The target is a WXG100 family type VII secretion target from Streptomyces.

Target sequence: MARTFDELVAMQRAADRAHSRVEELRDEYGPPTRTPWTGSRNDSYESAWHTWRTLAQEVQAAITTHAAEQGTARSQVESDVKKAARHPGAGG

Starting binder sequence: MNEELEKILELLIKDKKEMSNEEKVEFAKKIKPLMGRFFVKNGIKSEEEVEEIINLAEKLMKKYGVKNERKLMFIDEALMEILEELKKQ

Predicted structure:
């Protein structure tokens, strides 16, 4: 059974939260390409990065499947999902 | 545009080793000139466009059997720095 549009939006929001966590760590730790971070900071950043990429891959695959099942352009589904994920209160 | 981008990314990902944190500085020195020129030539200026580049790099790494998530992460870090530098201009 295919995922609904609302489920895709929830998946996208999870990926976006994971991405925000990566950005928070980057902002806290400073530019990583100029000054090496401590080992624990690198571990935390890598963990957050991996979580983001895992969730991003999952929602991208789900969008592809949903678009094929609905006969809708993948780019349109992706745009709609990302837009809804950024809108407060979407998902109801 | 995808063919040029793929060639640049292939050059970046074929370097094989796990890198120390100190080595990512030298890696960034390789990335920034190549990708900086690409960003300017193609008008890349958004975080969404950078994410699309990372998605493609990840796909290429899987295609070629390169298992080096840290390298992908360092590429993203360097690309985001390019983006921020261009926004300040």
């Amino acid at each position: 059974m295919a995922r609904t549009f609302d489920e895709l939006v929830a998946m996208q929001r999870a990926a976006d939260r994971a991405h925000s966590r990566v950005e928070e760590l980057r902002d806290e730790y400073g530019p990583p390409t100029r000054t090496p971070w401590t080992g624990s900071r690198n571990d935390s950043y890598e963990s957050a990065w991996h979580t983001w990429r895992t969730l991003a891959q999952e929602v991208q695959a789900a969008i592809t499947t949903h678009a094929a099942e609905q006969g809708t352009a993948r780019s349109q589904v992706e745009s709609d999902v990302k837009k809804a994920a950024r809108h407060p209160g979407a998902g109801g | 545009m995808n063919e040029e981008l793929e060639k640049i990314l292939e050059l970046l990902i074929k370097d094989k080793k796990e890198m120390s944190n100190e080595e990512k500085v030298e890696f960034a020195k390789k990335i920034k000139p190549l990708m900086g020129r690409f960003f300017v030539k193609n008008g890349i200026k958004s975080e969404e466009e950078v994410e699309e580049i990372i998605n493609l790099a990840e796909k290429l790494m899987k295609k070629y059997g390169v298992k080096n998530e840290r390298k992908l992460m360092f590429i993203d870090e360097a690309l985001m720095e390019i983006l921020e530098e261009l926004k300040k201009q």

All structures and effects of sequence changes described here are computed predictions rather than measurements.

## Candidate 1

Is the binder variant Asn55→Glu + Leu56→Phe + Asp76→Asn a gain, a loss or neutral for binding?

Neutral, by prediction, so the starting design remains the parent sequence, the one on which further substitutions are made. Binder position 55 loses its hydrogen bond to target Arg53, and position 76 loses its salt bridge to target Arg26 while staying against Trp49. Position 56 has no steady target contact either way. A new salt bridge from binder Glu51 to target Arg53 may help compensate.

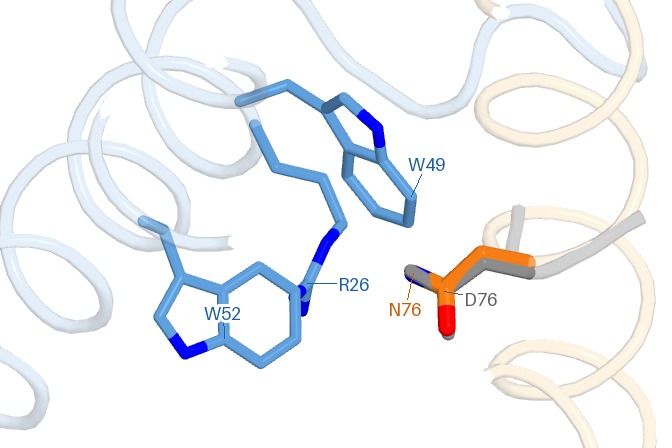
Asp76→Asn, with the old side chain in gray, the new one in orange, and target Arg26, Trp49 and Trp52 in blue. In every panel, a dashed line is a polar contact in that particular model; some don't hold up in repeat predictions, and the text doesn't count them.

## Candidate 2

Up, down or flat: binding after Asn55→Glu + Glu58→Ser + Arg70→Asn + Glu77→Tyr?

Predicted to go far down, with no reliable placement of the binder. In the parent sequence, Asn55 and Glu58 engage target Arg53, Arg70 pairs with target Glu46, and Glu77 rests against target Pro32 and Tyr45. Removing salt bridges while adding a bulky ring may be too much at once.

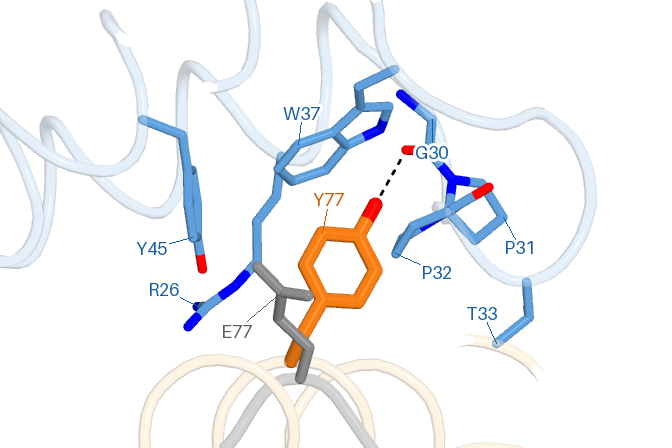
Glu77→Tyr beside target Arg26, Pro32, Trp37 and Tyr45.

## Candidate 3

If the parent sequence acquires Lys24→Tyr + Glu69→Lys, which way does binding move?

Probably nowhere: the prediction is flat, and neither substitution is kept. Binder position 24 leaves target Pro32. Lys69 still touches target His50 but lacks the glutamate's hydrogen bond to it and its contact with target Trp49. These interactions seem replaceable, perhaps by new contacts such as binder Ile54 against target Arg53.

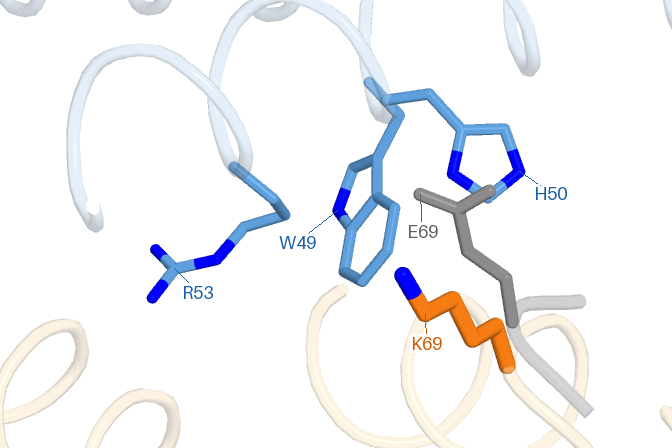
Glu69→Lys with target Trp49, His50 and Arg53.

## Candidate 4

Suppose Lys62→Thr + Glu77→Phe + Glu81→Gln is swapped in. Is that an upgrade for binding?

No, a predicted downgrade. Binder Phe77 reaches target Arg26, Pro31, Pro32 and Trp37, but no longer Tyr45. Gln81 loses the glutamate's hydrogen bond to target Thr33 and only grazes Pro31, while position 62 gives up a marginal contact with target Gln57. The loss at Thr33 may outweigh whatever the new ring offers.

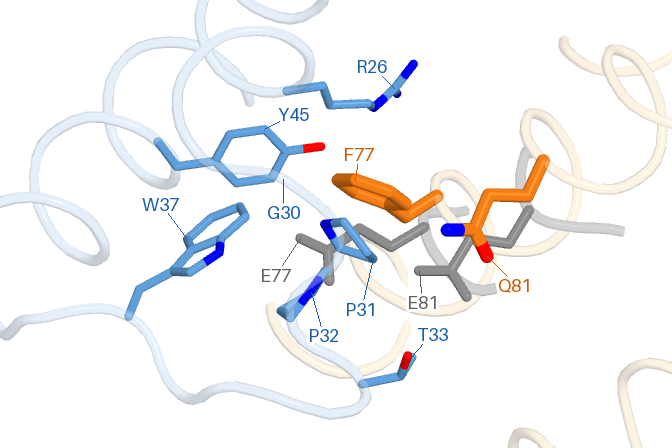
Glu77→Phe + Glu81→Gln near target Arg26, Pro31, Pro32, Thr33, Trp37 and Tyr45.

## Candidate 5

After Lys24→Tyr + Leu72→Asp, does the binder attach better than before?

No, it is predicted to attach far less well, and its position becomes uncertain. Binder Tyr24 is tolerated in candidate 3, so suspicion falls on position 72. Leucine there lies against target Trp49, and aspartate would put a charge that prefers water against a largely nonpolar ring.

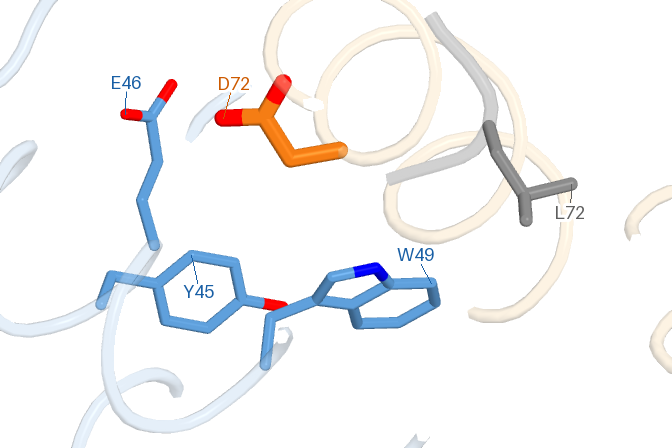
Leu72→Asp, with the variant overlaid on the parent sequence's pose, beside target Tyr45, Glu46 and Trp49.

## Candidate 6

Does Asp76→Val + Glu81→Val count as a gain, a loss or neutral?

A large predicted loss, leaving no dependable complex to inspect. Valine can reproduce neither the salt bridge from binder Asp76 to target Arg26 nor the hydrogen bond from binder Glu81 to target Thr33. It is also a poor helix former, which may matter because both positions lie in the binder's fourth helix.

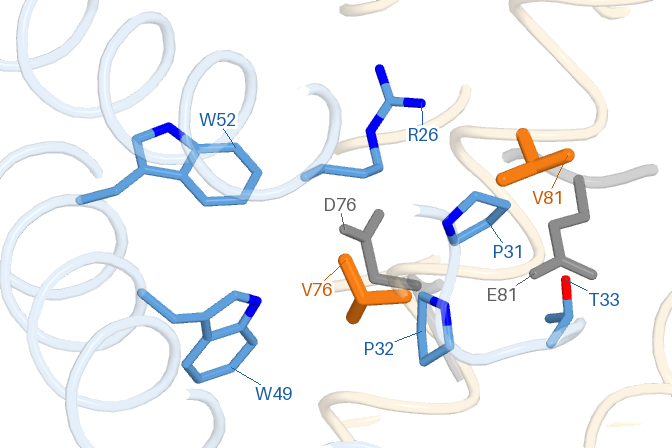
Asp76→Val + Glu81→Val with target Arg26, Pro31, Thr33 and Trp49.

## Candidate 7

Is binding up, down or flat after Ile54→Val + Glu69→Gly + Arg70→Asp?

Sharply down in the prediction, which cannot place the binder reliably. Glycine removes the side chain that meets target Trp49 and His50 and may loosen the helix. Binder Asp70 would face target Glu46 with a like charge where arginine forms a salt bridge. Binder Ile54 has only faint target contacts to lose.

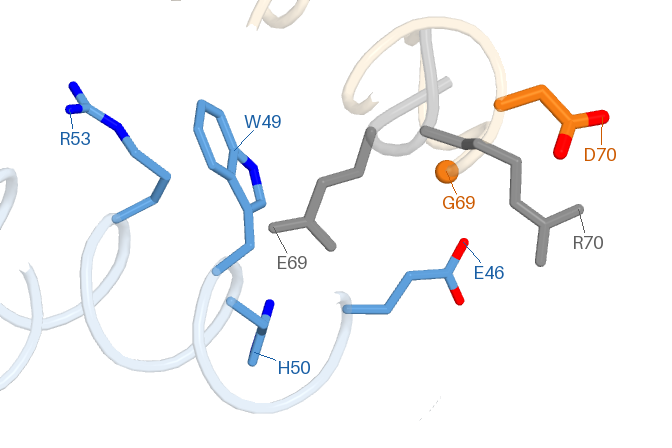
Glu69→Gly + Arg70→Asp, superimposed on the parent sequence's pose, with target Glu46, Trp49 and His50.

## Candidate 8

Should the parent sequence take on Met73→Ile + Phe74→Tyr + Asp76→Tyr, where would binding go?

Upward, the prediction says, and this becomes the parent sequence. Binder Tyr76 gives up the salt bridge to target Arg26, but lies against target Trp49 and Trp52 and hydrogen-bonds to His19. An aromatic ring with a polar tip plausibly suits that surface. Binder Tyr74 picks up target Pro32, while Ile73 keeps the contacts with target Tyr45, Glu46 and Trp49. The binder's second helix also gains contacts with target Pro36 and Trp37, and no single substitution can claim the credit.

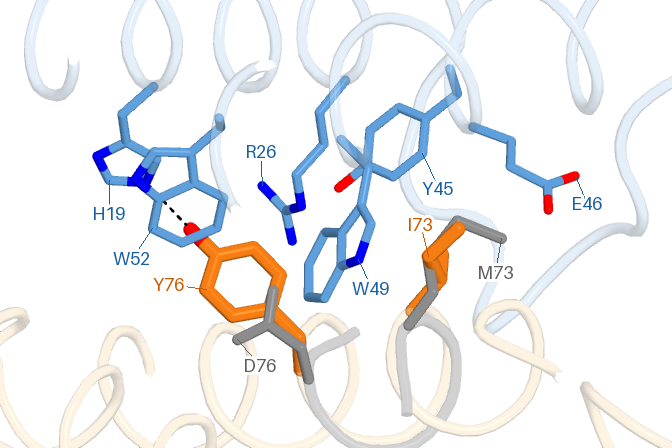
Met73→Ile + Asp76→Tyr among target His19, Tyr45, Glu46, Trp49 and Trp52.

## Candidate 9

Would swapping in Lys29→Leu + Glu48→Arg + Arg70→Lys + Glu81→Ile be an upgrade?

No, it is computed as a downgrade. Binder Lys70 keeps the positive charge but not the salt bridges to target Asp43 and Glu46. Ile81 touches target Thr33, without the former hydrogen bond or the salt bridge to target Arg34. Binder Arg48 brings a like charge near target Arg86, and Leu29 has no steady target contact. Poorer polar pairing is a likely cause.

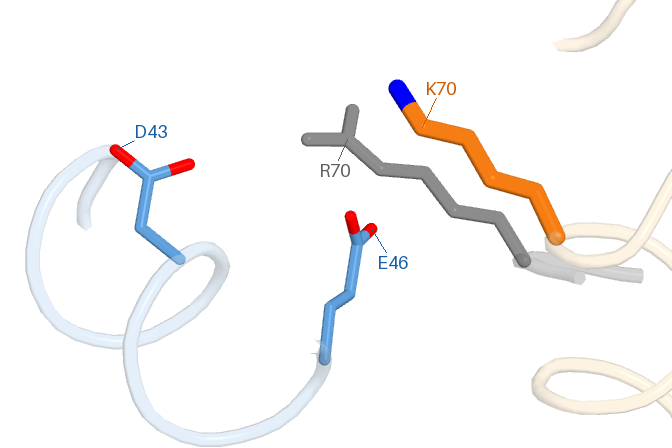
Arg70→Lys beside target Asp43 and Glu46.

## Candidate 10

With Glu58→Leu + Glu81→Asp, does the binder hold the target better?

No, it is expected to hold far less well. Binder Leu58 forfeits a salt bridge to target Arg53 and a hydrogen bond to target Gln57. The shorter Asp81 keeps its hydrogen bond to target Thr33 but no longer pairs with Arg34. Binder Glu69 also leaves target Trp49, so the damage may be spread across the interface.

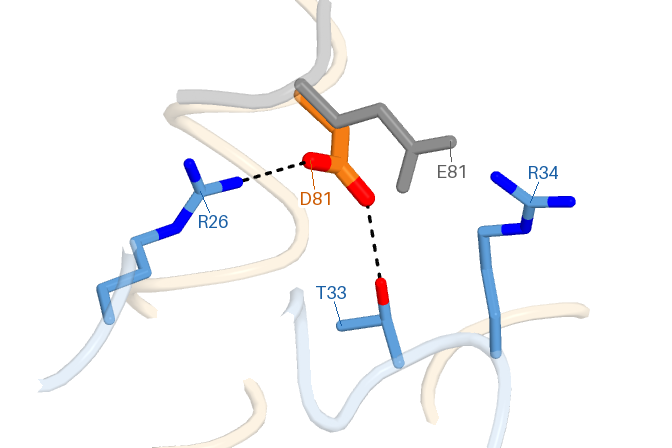
Glu81→Asp with target Arg26, Thr33 and Arg34.

## Candidate 11

Gain, loss or neutral: which describes Ile73→Met + Tyr76→Gln?

A large computed loss. Binder Met73 touches the same target residues as isoleucine, so the visible difference lies at position 76. Glutamine hydrogen-bonds to target Trp49 and still meets Trp52, but the ring's packing against Trp49 and the bond to target His19 are gone. This suggests the tyrosine matters, although a poorer fit of methionine cannot be excluded.

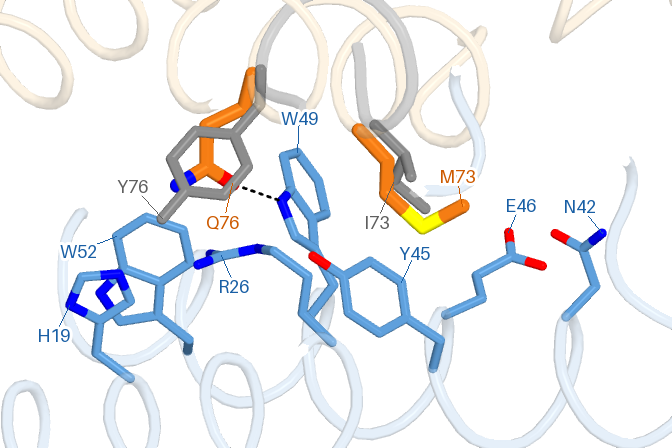
Ile73→Met + Tyr76→Gln near target His19, Tyr45, Trp49 and Trp52.

## Candidate 12

After Arg70→Leu + Glu77→Leu, is binding up, down or flat?

Far up, by prediction, and both substitutions enter the parent sequence. Binder Leu77 loses a salt bridge to target Arg26 and a hydrogen bond to target Tyr45, yet stays against both and Pro32, and adds Trp37. That ring-lined pocket plausibly prefers a moderately sized nonpolar side chain to a charge. Binder Leu70 also gives up its salt bridges while remaining against target Glu46, and Tyr76 gains a hydrogen bond to target Glu23. The two leucines' shares cannot be separated.

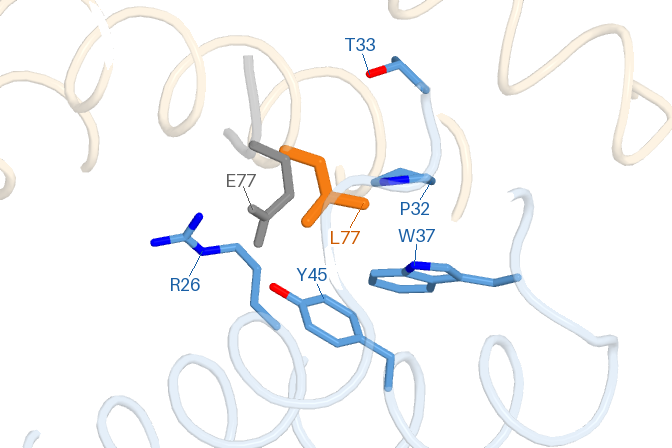
Glu77→Leu among target Arg26, Pro32, Trp37 and Tyr45.

## Candidate 13

Suppose the binder receives Glu47→Lys + Glu48→Met + Met80→Gln + Glu81→Asp. Is that an upgrade?

No, a modelled downgrade, despite new salt bridges from binder Lys47 to target Glu23 and from binder Asp81 to target Arg26. Position 48 loses its salt bridge to target Lys82. Asp81 keeps the hydrogen bond to target Thr33 but no longer nestles against it or Pro31, and Gln80 offers target Arg26 a more polar surface. Lost packing may outweigh the new charge pairs, though the contacts do not settle it.

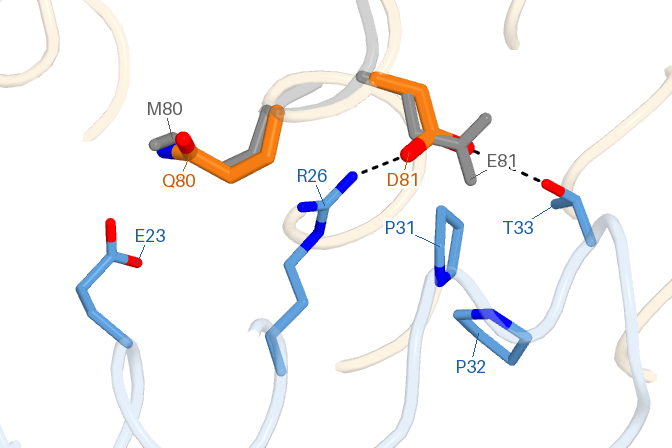
Met80→Gln + Glu81→Asp with target Glu23, Arg26, Pro31 and Thr33.

## Candidate 14

Does Val25→Ala + Lys29→Arg + Leu70→Ile + Glu84→Asp make the binder attach better?

Yes, it is predicted to attach better, and this becomes the parent sequence. Binder Arg29 adds a hydrogen bond to the backbone of target Thr33, and binder Asn21 gains one to target Asn42. Ala25, Ile70 and Asp84 preserve the contacts with target Pro36, Glu46 and Arg26, respectively. Firmer anchoring of the second helix may explain the group's gain.

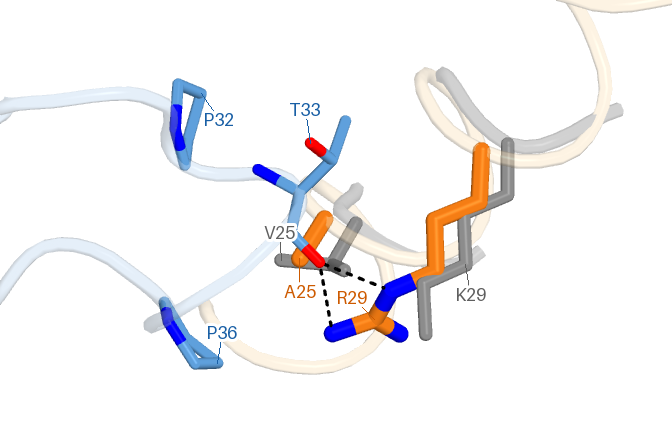
Val25→Ala + Lys29→Arg beside target Pro32, Thr33 and Pro36.

## Candidate 15

Is Tyr76→Gln + Leu77→Glu a gain, a loss or neutral for binding?

A large predicted loss, with no trustworthy bound arrangement. The binder loses the tyrosine that links target His19 and Glu23 with Trp49 and Trp52, and a charge returns to the position facing target Pro32, Trp37 and Tyr45. The result agrees with candidates 11 and 12.

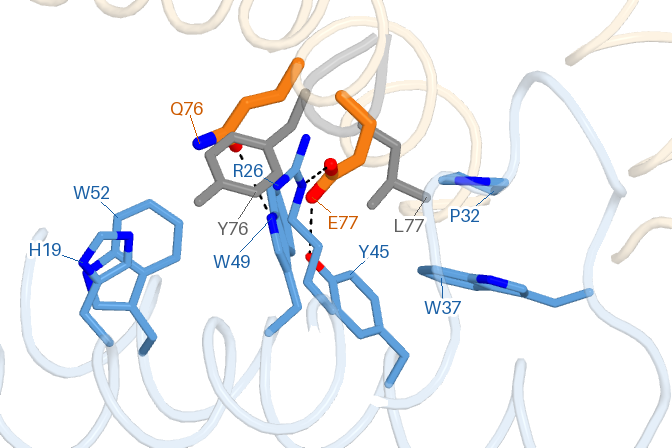
Tyr76→Gln + Leu77→Glu with target His19, Pro32, Trp37, Tyr45, Trp49 and Trp52.

## Candidate 16

Up, down or flat: binding with Lys24→Tyr + Glu51→Trp + Tyr74→Arg + Tyr76→Leu?

Steeply down, as computed, and the new contacts cannot be read with confidence. Binder Leu76 cannot make the tyrosine's hydrogen bonds, Trp51 cannot form a salt bridge with target Arg53, and Arg74 removes a ring from target Pro32 and Asn42. Any of these could contribute, whereas binder Lys24 only brushes target Asn42 to begin with.

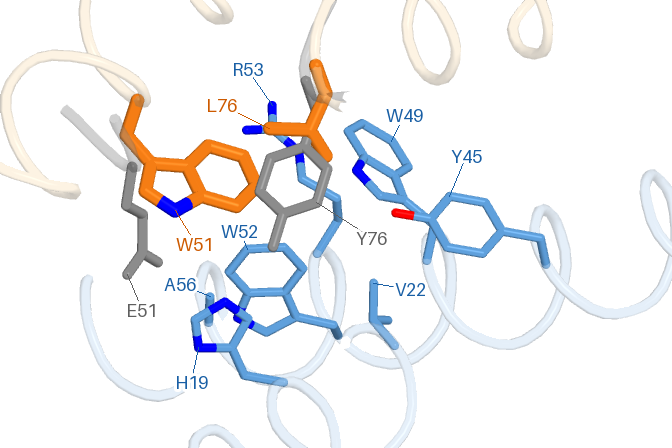
Glu51→Trp + Tyr76→Leu near target His19, Trp49, Trp52 and Arg53.

## Candidate 17

If Arg29→Lys + Ile73→Met + Tyr74→Phe enters the parent sequence, which way does binding move?

Downward, according to the prediction. Binder Lys29 loses the hydrogen bond to the backbone of target Thr33. Phe74 stays against target Pro32 but, lacking a hydroxyl, lets go of Asn42. Met73 keeps the same partners. These conservative substitutions seem to cost more than a new salt bridge from binder Lys24 to target Glu46 returns.

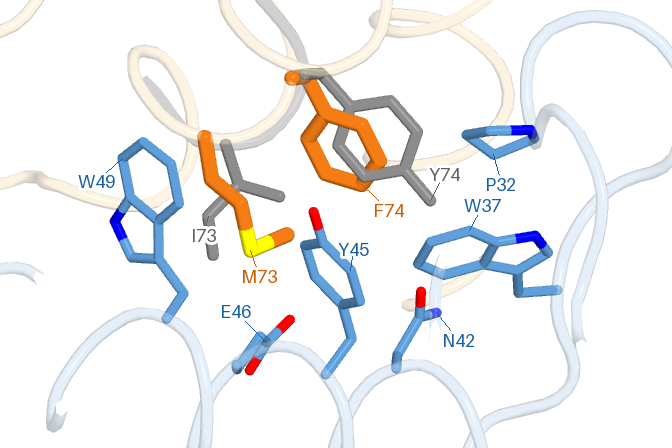
Ile73→Met + Tyr74→Phe with target Pro32, Asn42, Tyr45, Glu46 and Trp49.

## Candidate 18

Would Glu22→Ile + Ile73→Leu + Tyr74→Arg + Asp84→Thr upgrade binding?

No, a large downgrade is predicted. Binder Thr84 loses the salt bridge to target Arg26. Arg74 still hydrogen-bonds to target Asn42 but trades the ring's packing there and at Pro32 for contact with Trp37. Binder Glu58 also loses its bond to target Gln57. These losses probably add up, while Leu73 keeps its neighbors and position 22 sheds only a faint contact.

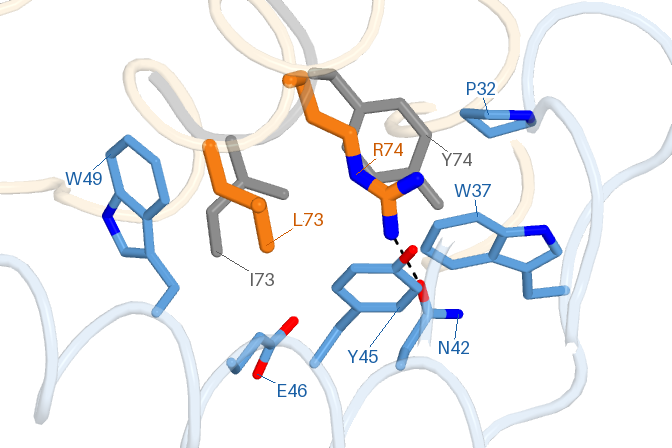
Ile73→Leu + Tyr74→Arg among target Pro32, Trp37, Asn42, Tyr45 and Trp49.

## Candidate 19

After Arg29→Leu + Glu47→Thr + Leu77→His + Met80→Glu, is the binder's grip better than before?

No, the predicted grip is far weaker, and the parent sequence stands. Binder Leu29 loses the hydrogen bond to target Thr33. His77 puts a polar ring among target Pro32, Trp37 and Tyr45, and neither it nor Glu80 retains contact with target Arg26. Thr47 removes a like charge near target Glu23, but Glu80 introduces another, probably offsetting any relief.

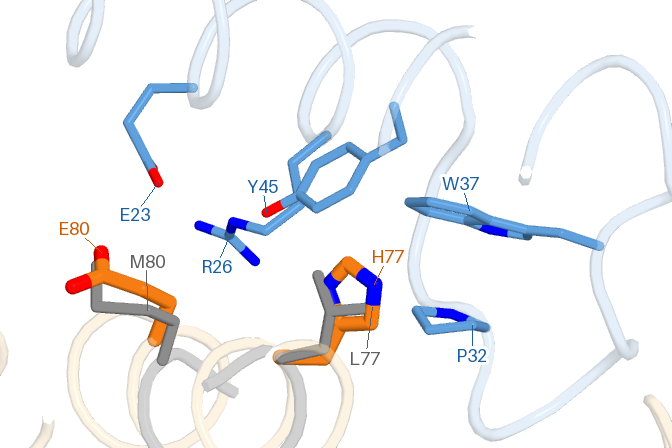
Leu77→His + Met80→Glu beside target Glu23, Arg26, Pro32, Trp37 and Tyr45.

## What the target wants

The best design is candidate 14, which builds on candidates 8 and 12. Its interface is modelled with confidence, and it is predicted to bind far better than the starting design.

Final binder sequence: MNEELEKILELLIKDKKEMSNEEKAEFARKIKPLMGRFFVKNGIKSEEEVEEIINLAEKLMKKYGVKNEIKLIYIYLALMEILDELKKQ

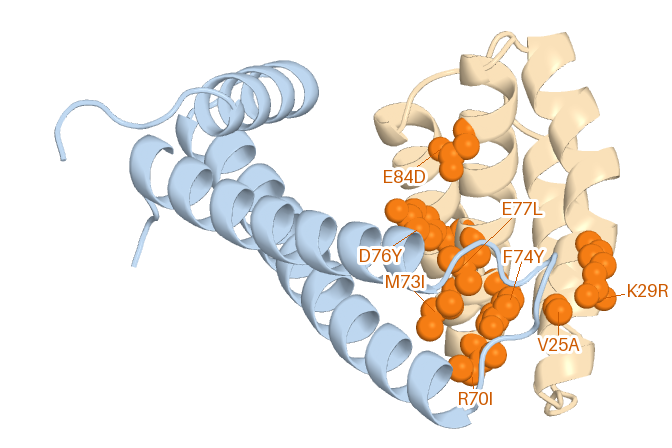
The whole final complex, with the target in pale blue, the binder in pale orange, and side chains that differ from the start as orange spheres.

The predictions favor a largely nonpolar core on the binder's fourth helix, though each preference is inferred from substitutions made in groups. Leu72 and Ile73 cover target Trp49, Ile70 lies against target Glu46, and Leu77 fills the pocket formed by target Arg26, Pro32, Trp37 and Tyr45, with Met80 alongside. Binder positions 74 and 76 favor tyrosine, which both packs and hydrogen-bonds: Tyr74 at target Pro32 and Asn42, and Tyr76 across target Trp49 and Trp52 to His19 and Glu23.

Around that core, the predictions favor polar side chains of suitable reach. Binder Arg29 and Glu81 hydrogen-bond to target Thr33, Glu51 and Glu58 pair with target Arg53, and an acid at position 84 pairs with target Arg26.

They disfavor variants that put a charge at binder position 72, replace either tyrosine, exchange Leu77 for a polar residue, or give up Glu58 or Glu81. An extra salt bridge is no guarantee of a predicted gain: this target appears to reward close nonpolar packing at the center, with hydrogen bonds and charge pairs around it.